# Designing a minibinder for a bacterial glutaredoxin family protein

Target sequence: MAEVIVYSADWCGDCVRAKNFLREHNIPFEERNIMMDAKLAEEVVQYNIEAGLGPKRRIPIILHQGNILSEPSNDELAEEFGIRL

Starting binder: SILGLSREEFIEKAKELLRERLTPDSTDEEIKEILRDVAVELAKREIPFDADKLSGAIDLYQQPDGRERAINNLAQGIEWHVVKYLEELANN

Backbone model:
């Protein structure tokens, strides 16, 4: 099981930005592309609920060490992964 | 389903509308305007559609070999955002 999971879509600019940030900092991740399976869209909504945001279609969702990041900025990613900017 | 269409049917209709309106010479700004128009037409109402959210697919469209993949991705992005907005309205 990958330590970092990213729910994304290829059209999503915020998803490209977040994935690029992770790659630049050598953080490996498993991608779950919502274009490939409609059940992944349902999982996105559920993770937004668990994150306290309600049943939202917000992507990317990033899972790490039991934490759920919804549409994180690069600053929020840096904080989660202990990266000094 | 949204407006009597399955997700797949909605996406296929979005692709059809995009194919009718996009050209090989469409600029990024022309693409964004078309995306907004298609989203409004499919939602059957004015919606706050931020075409910049689909920038990953807009960039792909500008590559000659990427146009069909881009149309598929743009259609999926439109469906995602129309559904998102309509669900938010229903939750009020």
């Amino acid at each position: 099981m990958a330590e970092v999971i990213v729910y994304s879509a290829d059209w999503c600019g915020d998803c490209v930005r977040a994935k690029n940030f992770l790659r630049e900092h050598n953080i490996p991740f498993e991608e779950r592309n919502i274009m490939m399976d409609a059940k992944l869209a349902e999982e996105v909504v559920q993770y937004n609920i668990e994150a306290g945001l309600g049943p939202k279609r917000r992507i990317p969702i990033i899972l790490h060490q039991g934490n759920i990041l919804s549409e994180p900025s690069n600053d929020e990613l840096a904080e989660e992964f202990g990266i000094r900017l | 389903s949204i407006l009597g269409l399955s997700r797949e049917e909605f996406i296929e209709k979005a692709k059809e509308l995009l194919r009718e309106r996009l050209t090989p010479d469409s600029t990024d700004e022309e693409i964004k305007e078309i995306l907004r128009d298609v989203a409004v037409e499919l939602a059957k109402r004015e919606i706050p559609f931020d075409a910049d959210k689909l920038s990953g697919a807009i960039d792909l469209y500008q590559q000659p070999d990427g146009r069909e993949r881009a149309i598929n991705n743009l259609a999926q992005g439109i469906e995602w955002h129309v559904v998102k907005y309509l669900e938010e309205l229903a939750n009020n």

All structures and binding outcomes here are computed, not measured.

## Mutant 1: G77A and E87D

Problem: In the binder's helix 4, G77 grazes target W11 and E87 forms a salt bridge with target R57. What happens with an added methyl group and a shorter acid?

Solution: The mutant comes out behind in the prediction, so the starting design remains the baseline. A77 packs against target W11 and D87 keeps the bridge, but binder G56 loses its backbone hydrogen bond to W11. The methyl may nudge that tryptophan, though either substitution could be responsible.

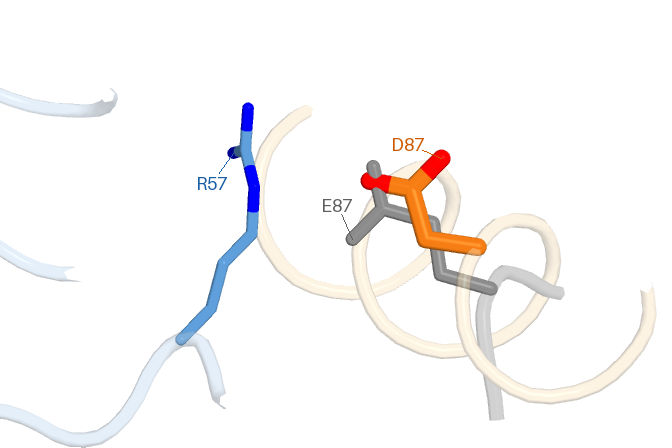
E87D beside target R57, with the old side chain in gray, the new one in orange and the target in blue. Only one of the repeated predictions is pictured each time, with dashes for its possible hydrogen bonds; the text counts only contacts that most of the models share.

## Mutant 2: S55L and E87Y

Problem: Binder S55, in helix 3, brushes target W11 and G13, while E87 pairs with target R57. How do larger, uncharged side chains fare?

Solution: This pair is predicted to bind more weakly and is dropped. Neither new residue holds a steady contact, and binder G56 loses its bond to target W11. Binder E79 now bridges to target R57 and W80 gains a backbone hydrogen bond with it, but the binder's positive R7 also draws near. The rearrangement apparently fails to repay the losses.

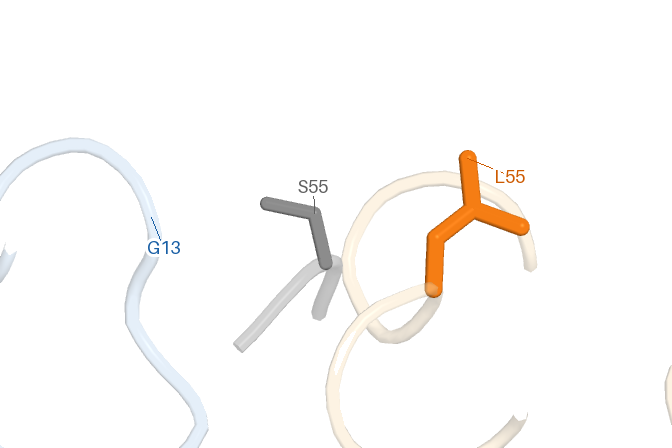
S55L near target G13.

## Mutant 3: G56D and E87L

Problem: Binder G56, in helix 3, hydrogen-bonds backbone to backbone with target W11, and E87 bridges to target R57. What if the first gains a charge and the second loses one?

Solution: By the model, binding is far less likely, and the baseline stays. No reliable bound arrangement emerges. Aspartate may be unwelcome so near the target's backbone and its acidic D10, and leucine cannot form a salt bridge, but the effects are not separated.

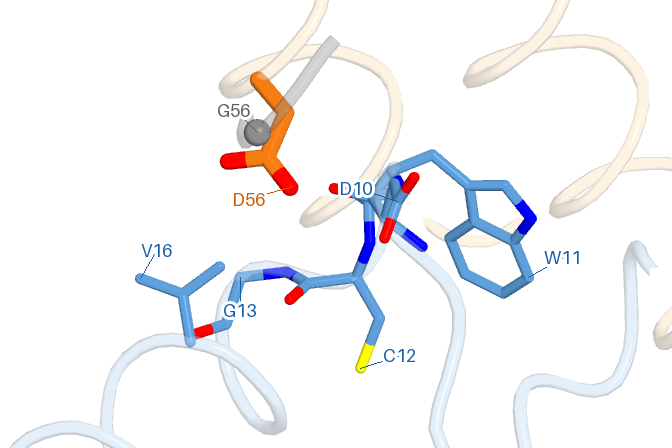
G56D laid onto the baseline's pose, beside target D10, W11, C12, G13 and V16.

## Mutant 4: Q76H and K84Q

Problem: On the binder's helix 4, Q76 rests against target M35 and K84 against target R57. What do histidine and glutamine do here?

Solution: The mutant comes out ahead in the prediction and becomes the baseline. H76 still meets M35, while Q84 both packs against R57 and hydrogen-bonds to its backbone. Binder E88 gains a salt bridge to target K56, and binder W80 loses touch with target I59. Removing a positive charge beside these basic target residues plausibly helps, although histidine may contribute too.

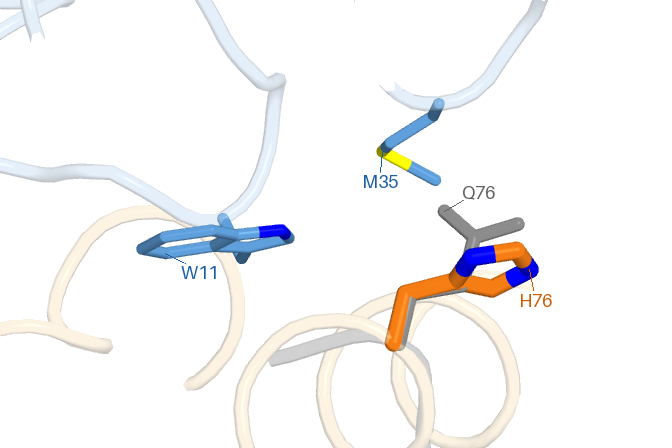
Q76H with target W11 and M35.

## Mutant 5: N73L and W80S

Problem: In helix 4, binder N73 lies against target M35. Binder W80 contacts target W11, I34, A41, V44 and R57, and hydrogen-bonds to the R57 backbone. What follows from leucine and serine in their places?

Solution: Predicted binding is much weaker, and both substitutions are discarded. The model cannot place the binder with confidence. Serine would leave a largely hydrophobic pocket empty, the likeliest cause, though N73L is not tested alone.

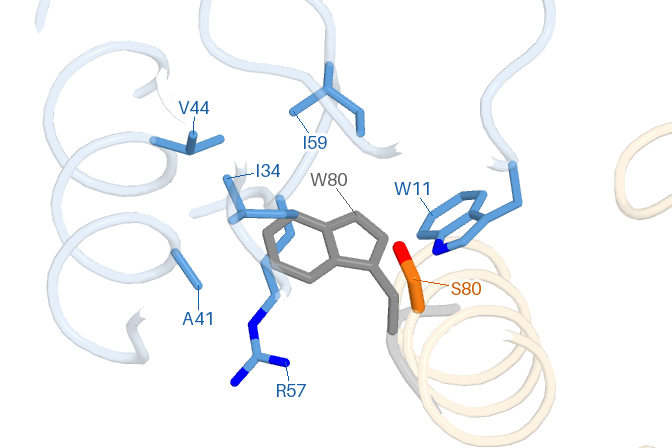
W80S among target W11, I34, A41, V44, R57 and I59.

## Mutant 6: L54I and E87R

Problem: Binder L54, in helix 3, packs against target W11, and in this baseline E87 only skims target R57. How does a leucine isomer fare alongside a charge reversal?

Solution: The prediction puts this mutant behind the baseline, which stands. I54 still meets W11 and binder W80 regains target I59, but binder R87 and R7 both sit near target R57. Repulsion is a reasonable explanation, and isoleucine's branched shape may also matter.

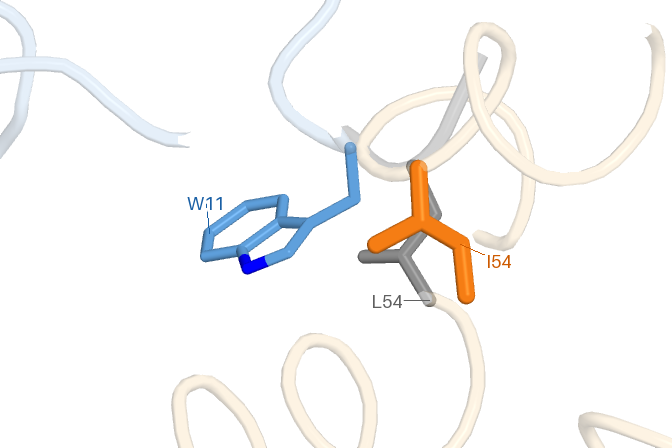
L54I against target W11.

## Mutant 7: L54M

Problem: Binder L54 leans on target W11. What changes with unbranched methionine?

Solution: The mutant is predicted to bind much more tightly and is the new baseline. M54 keeps the W11 contact, binder A57 gains a backbone hydrogen bond to W11, and binder R7 packs against target A38. Flexible, sulfur-bearing methionine often suits aromatic rings, and here it may let helix 3 settle more snugly.

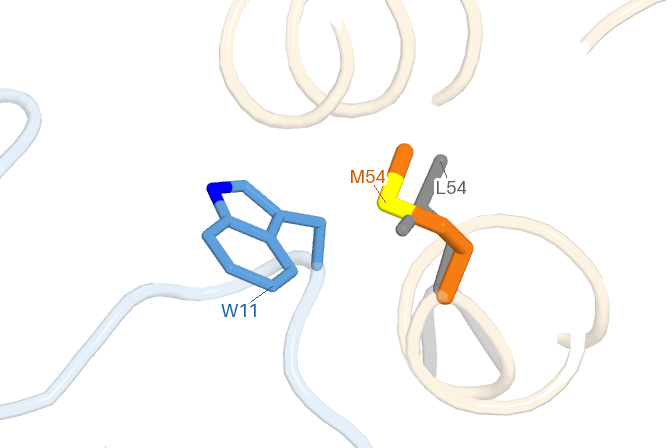
L54M against target W11.

## Mutant 8: A57W and V83W

Problem: Binder A57, in helix 3, touches target W11 and bonds to its backbone. Binder V83, in helix 4, contacts target R57. What does tryptophan do at both sites?

Solution: The pair falls far behind in the prediction and is set aside. No dependable complex is found. Crowding is probable, especially where alanine lay so close to the target's backbone, but either ring could be at fault.

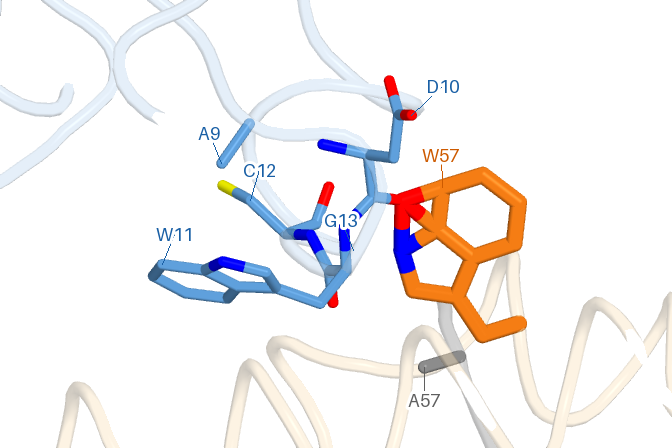
A57W beside target A9, D10, W11, C12 and G13.

## Mutant 9: M54L and H76V

Problem: Binder M54 contacts target W11, and H76 contacts target M35. How do two branched aliphatic residues compare?

Solution: The model rates this mutant far less likely to bind, so the baseline holds. L54 still touches W11, and V76 touches both W11 and M35. Binder R7 leaves target A38, and binder E79 replaces E87 in the bridge to target R57. Undoing L54M probably explains at least part of the drop, while valine's share is unknown.

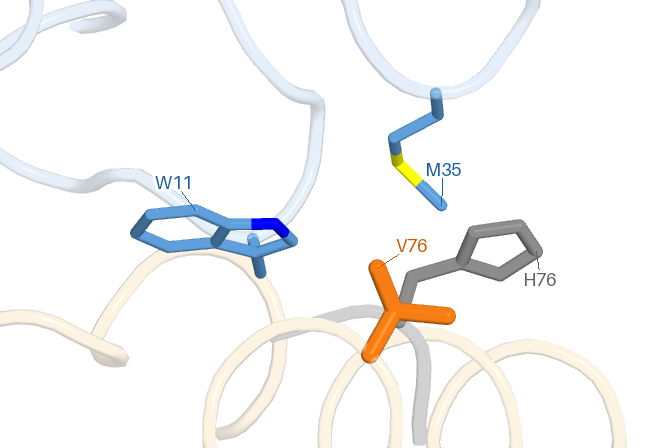
H76V with target W11 and M35.

## Mutant 10: I47V and V83A

Problem: Binder I47 sits in a loop with no lasting target contact, while V83 packs against target R57. What comes of trimming both?

Solution: Tighter binding is predicted, and both substitutions enter the baseline. V47 remains clear of the target, and A83 only grazes R57. The contacts do not explain the gain. Alanine's preference for helices might help, but neither substitution is isolated.

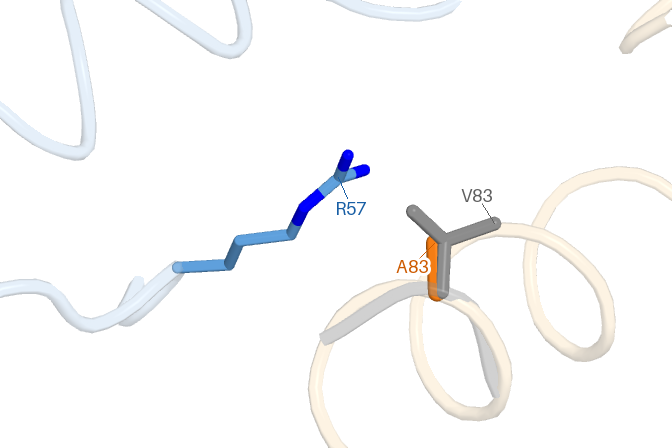
V83A near target R57.

## Mutant 11: G56R

Problem: Binder G56 shares a backbone hydrogen bond with target W11. What happens when it carries a long, positive side chain?

Solution: It is predicted to bind far more weakly, and glycine stays. R56 reaches target V16, and binder W80 and A83 pick up packing with target I59 and R57, respectively. However, binder positions 56 and 57 lose their backbone bonds to W11, and binder R7 loses one to target M35. Arginine's bulk probably displaces helix 3.

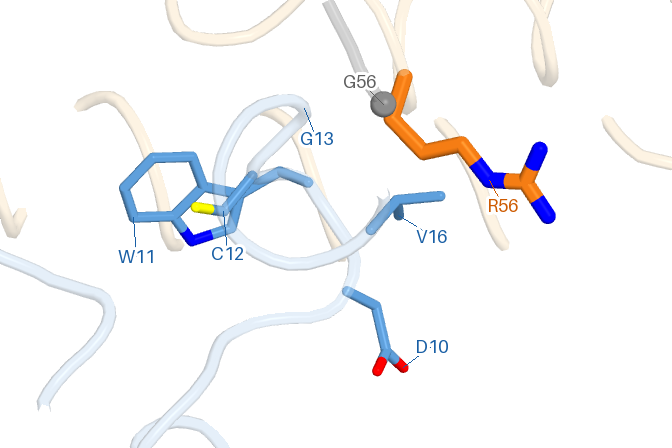
G56R beside target D10, W11, C12, G13 and V16.

## Mutant 12: M54L

Problem: Binder M54 rests on target W11. What does leucine alone do in the present baseline?

Solution: Leucine comes out behind in the prediction, so methionine is kept. L54 also packs against W11, and the contacts reveal no difference. As mutant 7 suggests, how well the side chain fits the ring seems to matter.

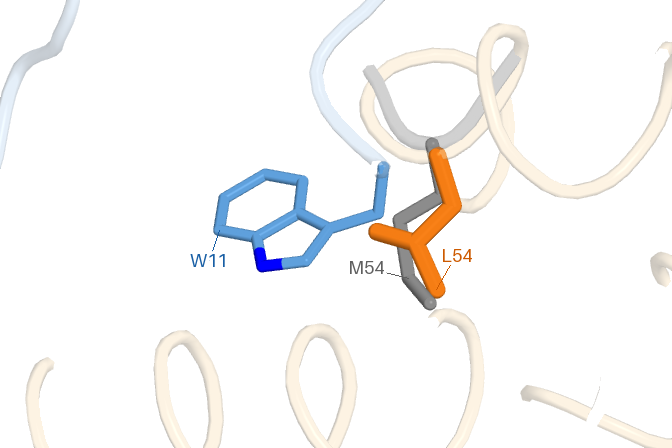
M54L against target W11.

## Mutant 13: R7E

Problem: Binder R7, in helix 1, hydrogen-bonds to the backbone of target M35 and packs against target A38. What does reversing its charge do?

Solution: Binding becomes less likely by the model, and R7 is retained. E7 scarcely reaches A38 and makes no bond to M35. Glutamate is shorter and cannot donate a hydrogen bond to a backbone carbonyl, which may account for the loss.

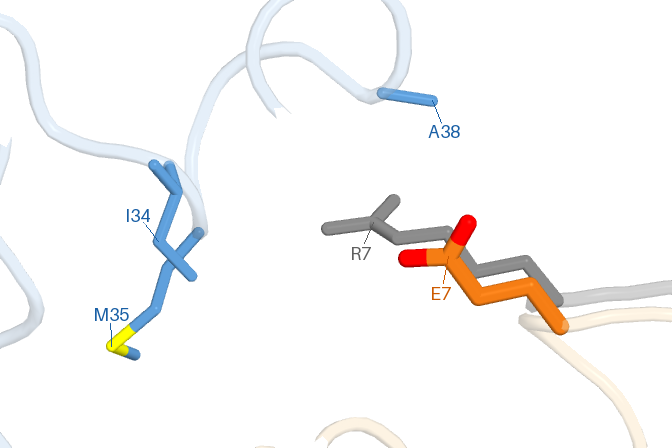
R7E near target I34, M35 and A38.

## Mutant 14: W80Y and E87Q

Problem: Binder W80 spans target W11, I34, A41, V44 and R57, and binder E87 bridges to R57. How do a smaller aromatic and a neutral amide perform?

Solution: The prediction leaves this mutant far behind the baseline, and it is dropped. Y80 keeps W11, I34 and R57, including the backbone bond, but misses A41 and V44. Q87 has no steady contact, and binder R7 slips off target A38. An underfilled pocket and a missing salt bridge may both contribute.

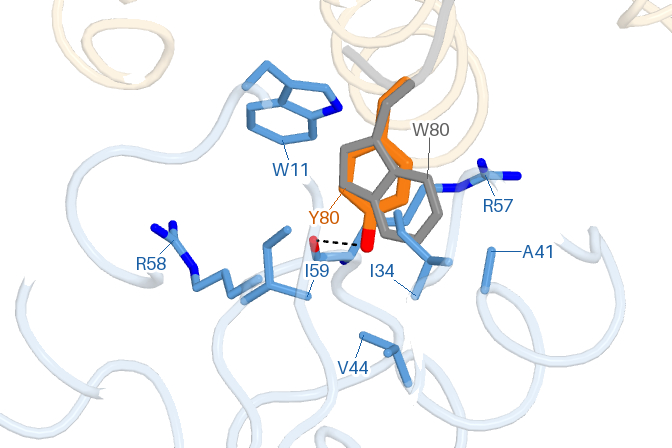
W80Y among target W11, I34, A41, V44, R57, R58 and I59.

## Mutant 15: R7E and Q84N

Problem: Binder R7 engages target M35 and A38, while Q84 packs against target R57 and bonds to its backbone. What results from charge reversal plus a shorter amide?

Solution: Weaker binding is predicted, and the baseline is unchanged. N84 preserves glutamine's contacts, binder N73 gains a bond to the backbone of target W11, and binder A83 packs against R57. E7 again gives up M35 and barely meets A38. Since R7E alone also falls behind, it could explain this result.

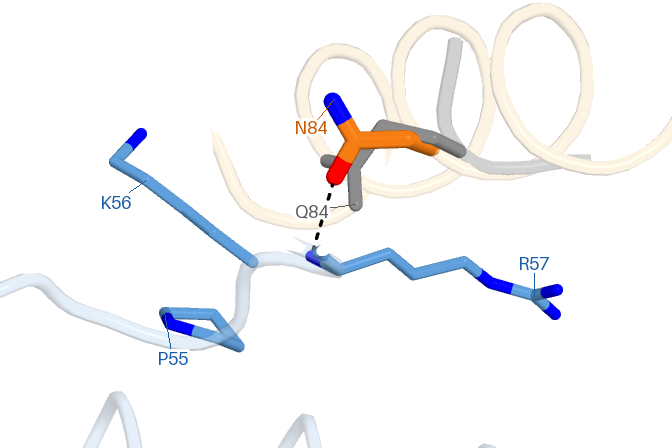
Q84N beside target P55, K56 and R57.

## Mutant 16: R7N and G56P

Problem: Binder R7 bonds to target M35 and touches target A38, and binder G56 bonds to target W11. What do asparagine and proline bring?

Solution: The mutant draws about level in the prediction, and the baseline is kept. N7 only skims A38, binder N73 leaves M35, and binder positions 56 and 57 lose their backbone bonds to W11. In exchange, P56 nestles against target W11, C12, G13 and V16, while binder W80 and A83 gain packing with target I59 and R57, respectively. Proline's compact, uncharged ring may offset the lost bonds, though it is not tested alone.

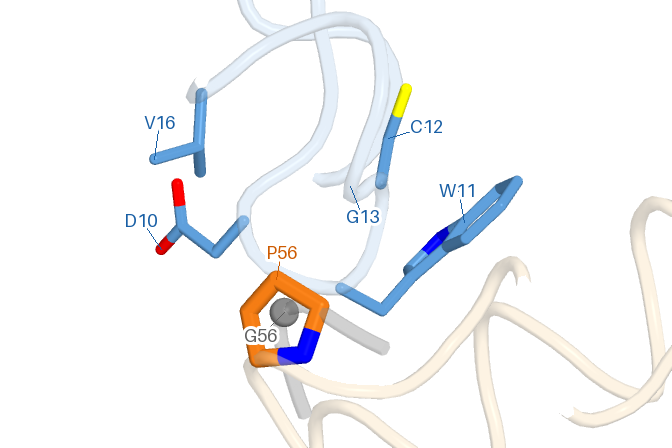
G56P beside target D10, W11, C12, G13 and V16.

## Mutant 17: E87D

Problem: Binder E87 forms a salt bridge with target R57. What does shortening it do, with nothing else changed?

Solution: Aspartate is predicted to bind more weakly, so glutamate stays. D87 still makes the bridge, leaving the contacts uninformative. Glutamate's longer reach or greater helix preference may be the difference.

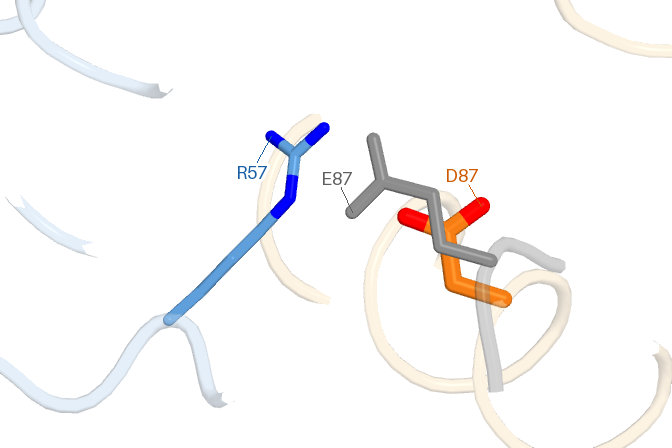
E87D beside target R57.

## What the target wants from a binder

The best design is mutant 10, which carries I47V, L54M, Q76H, V83A and K84Q. It is predicted to bind much more tightly than the start, with a confidently modelled interface.

Final binder: SILGLSREEFIEKAKELLRERLTPDSTDEEIKEILRDVAVELAKREVPFDADKMSGAIDLYQQPDGRERAINNLAHGIEWHVAQYLEELANN

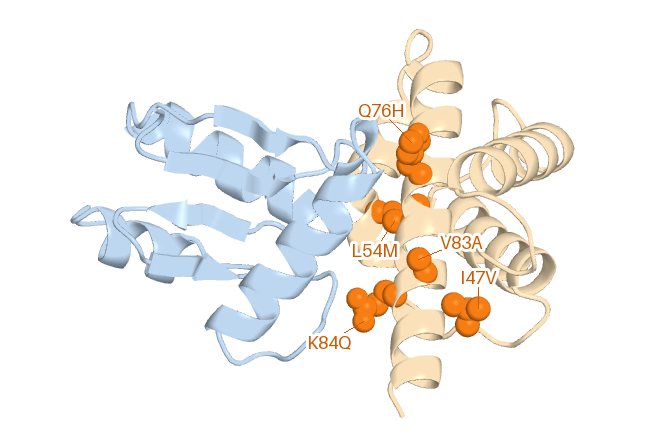
The final complex, with the target in pale blue, the binder in pale orange and side chains that differ from the start as orange spheres.

The predictions favor a binder that surrounds target W11 with M54, A57, W80 and H81. Methionine at 54 is the clearest single gain. Tryptophan at 80 also fills the pocket by target I34, A41 and V44, and both mutants that shrink it, each with another substitution, fall far behind in the prediction.

The model favors compact, uncharged residues at binder positions 56 and 57, where G56 and A57 bond to the target's backbone. Proline at 56 appears tolerable in the one pairing tried. Nearby, binder K53 bonds to target G13 and bridges to D14 and E71, although it is never varied.

Facing target K56 and R57, the favored design offers neutral Q84 and acidic E87 and E88, with small A83 alongside. Around target M35 it places N73, H76 and a long hydrogen-bond donor, R7.

The predictions argue against charged or bulky residues near the target's W11 backbone, against glutamate at binder position 7, and against shortening E87 or, less certainly, removing its negative charge.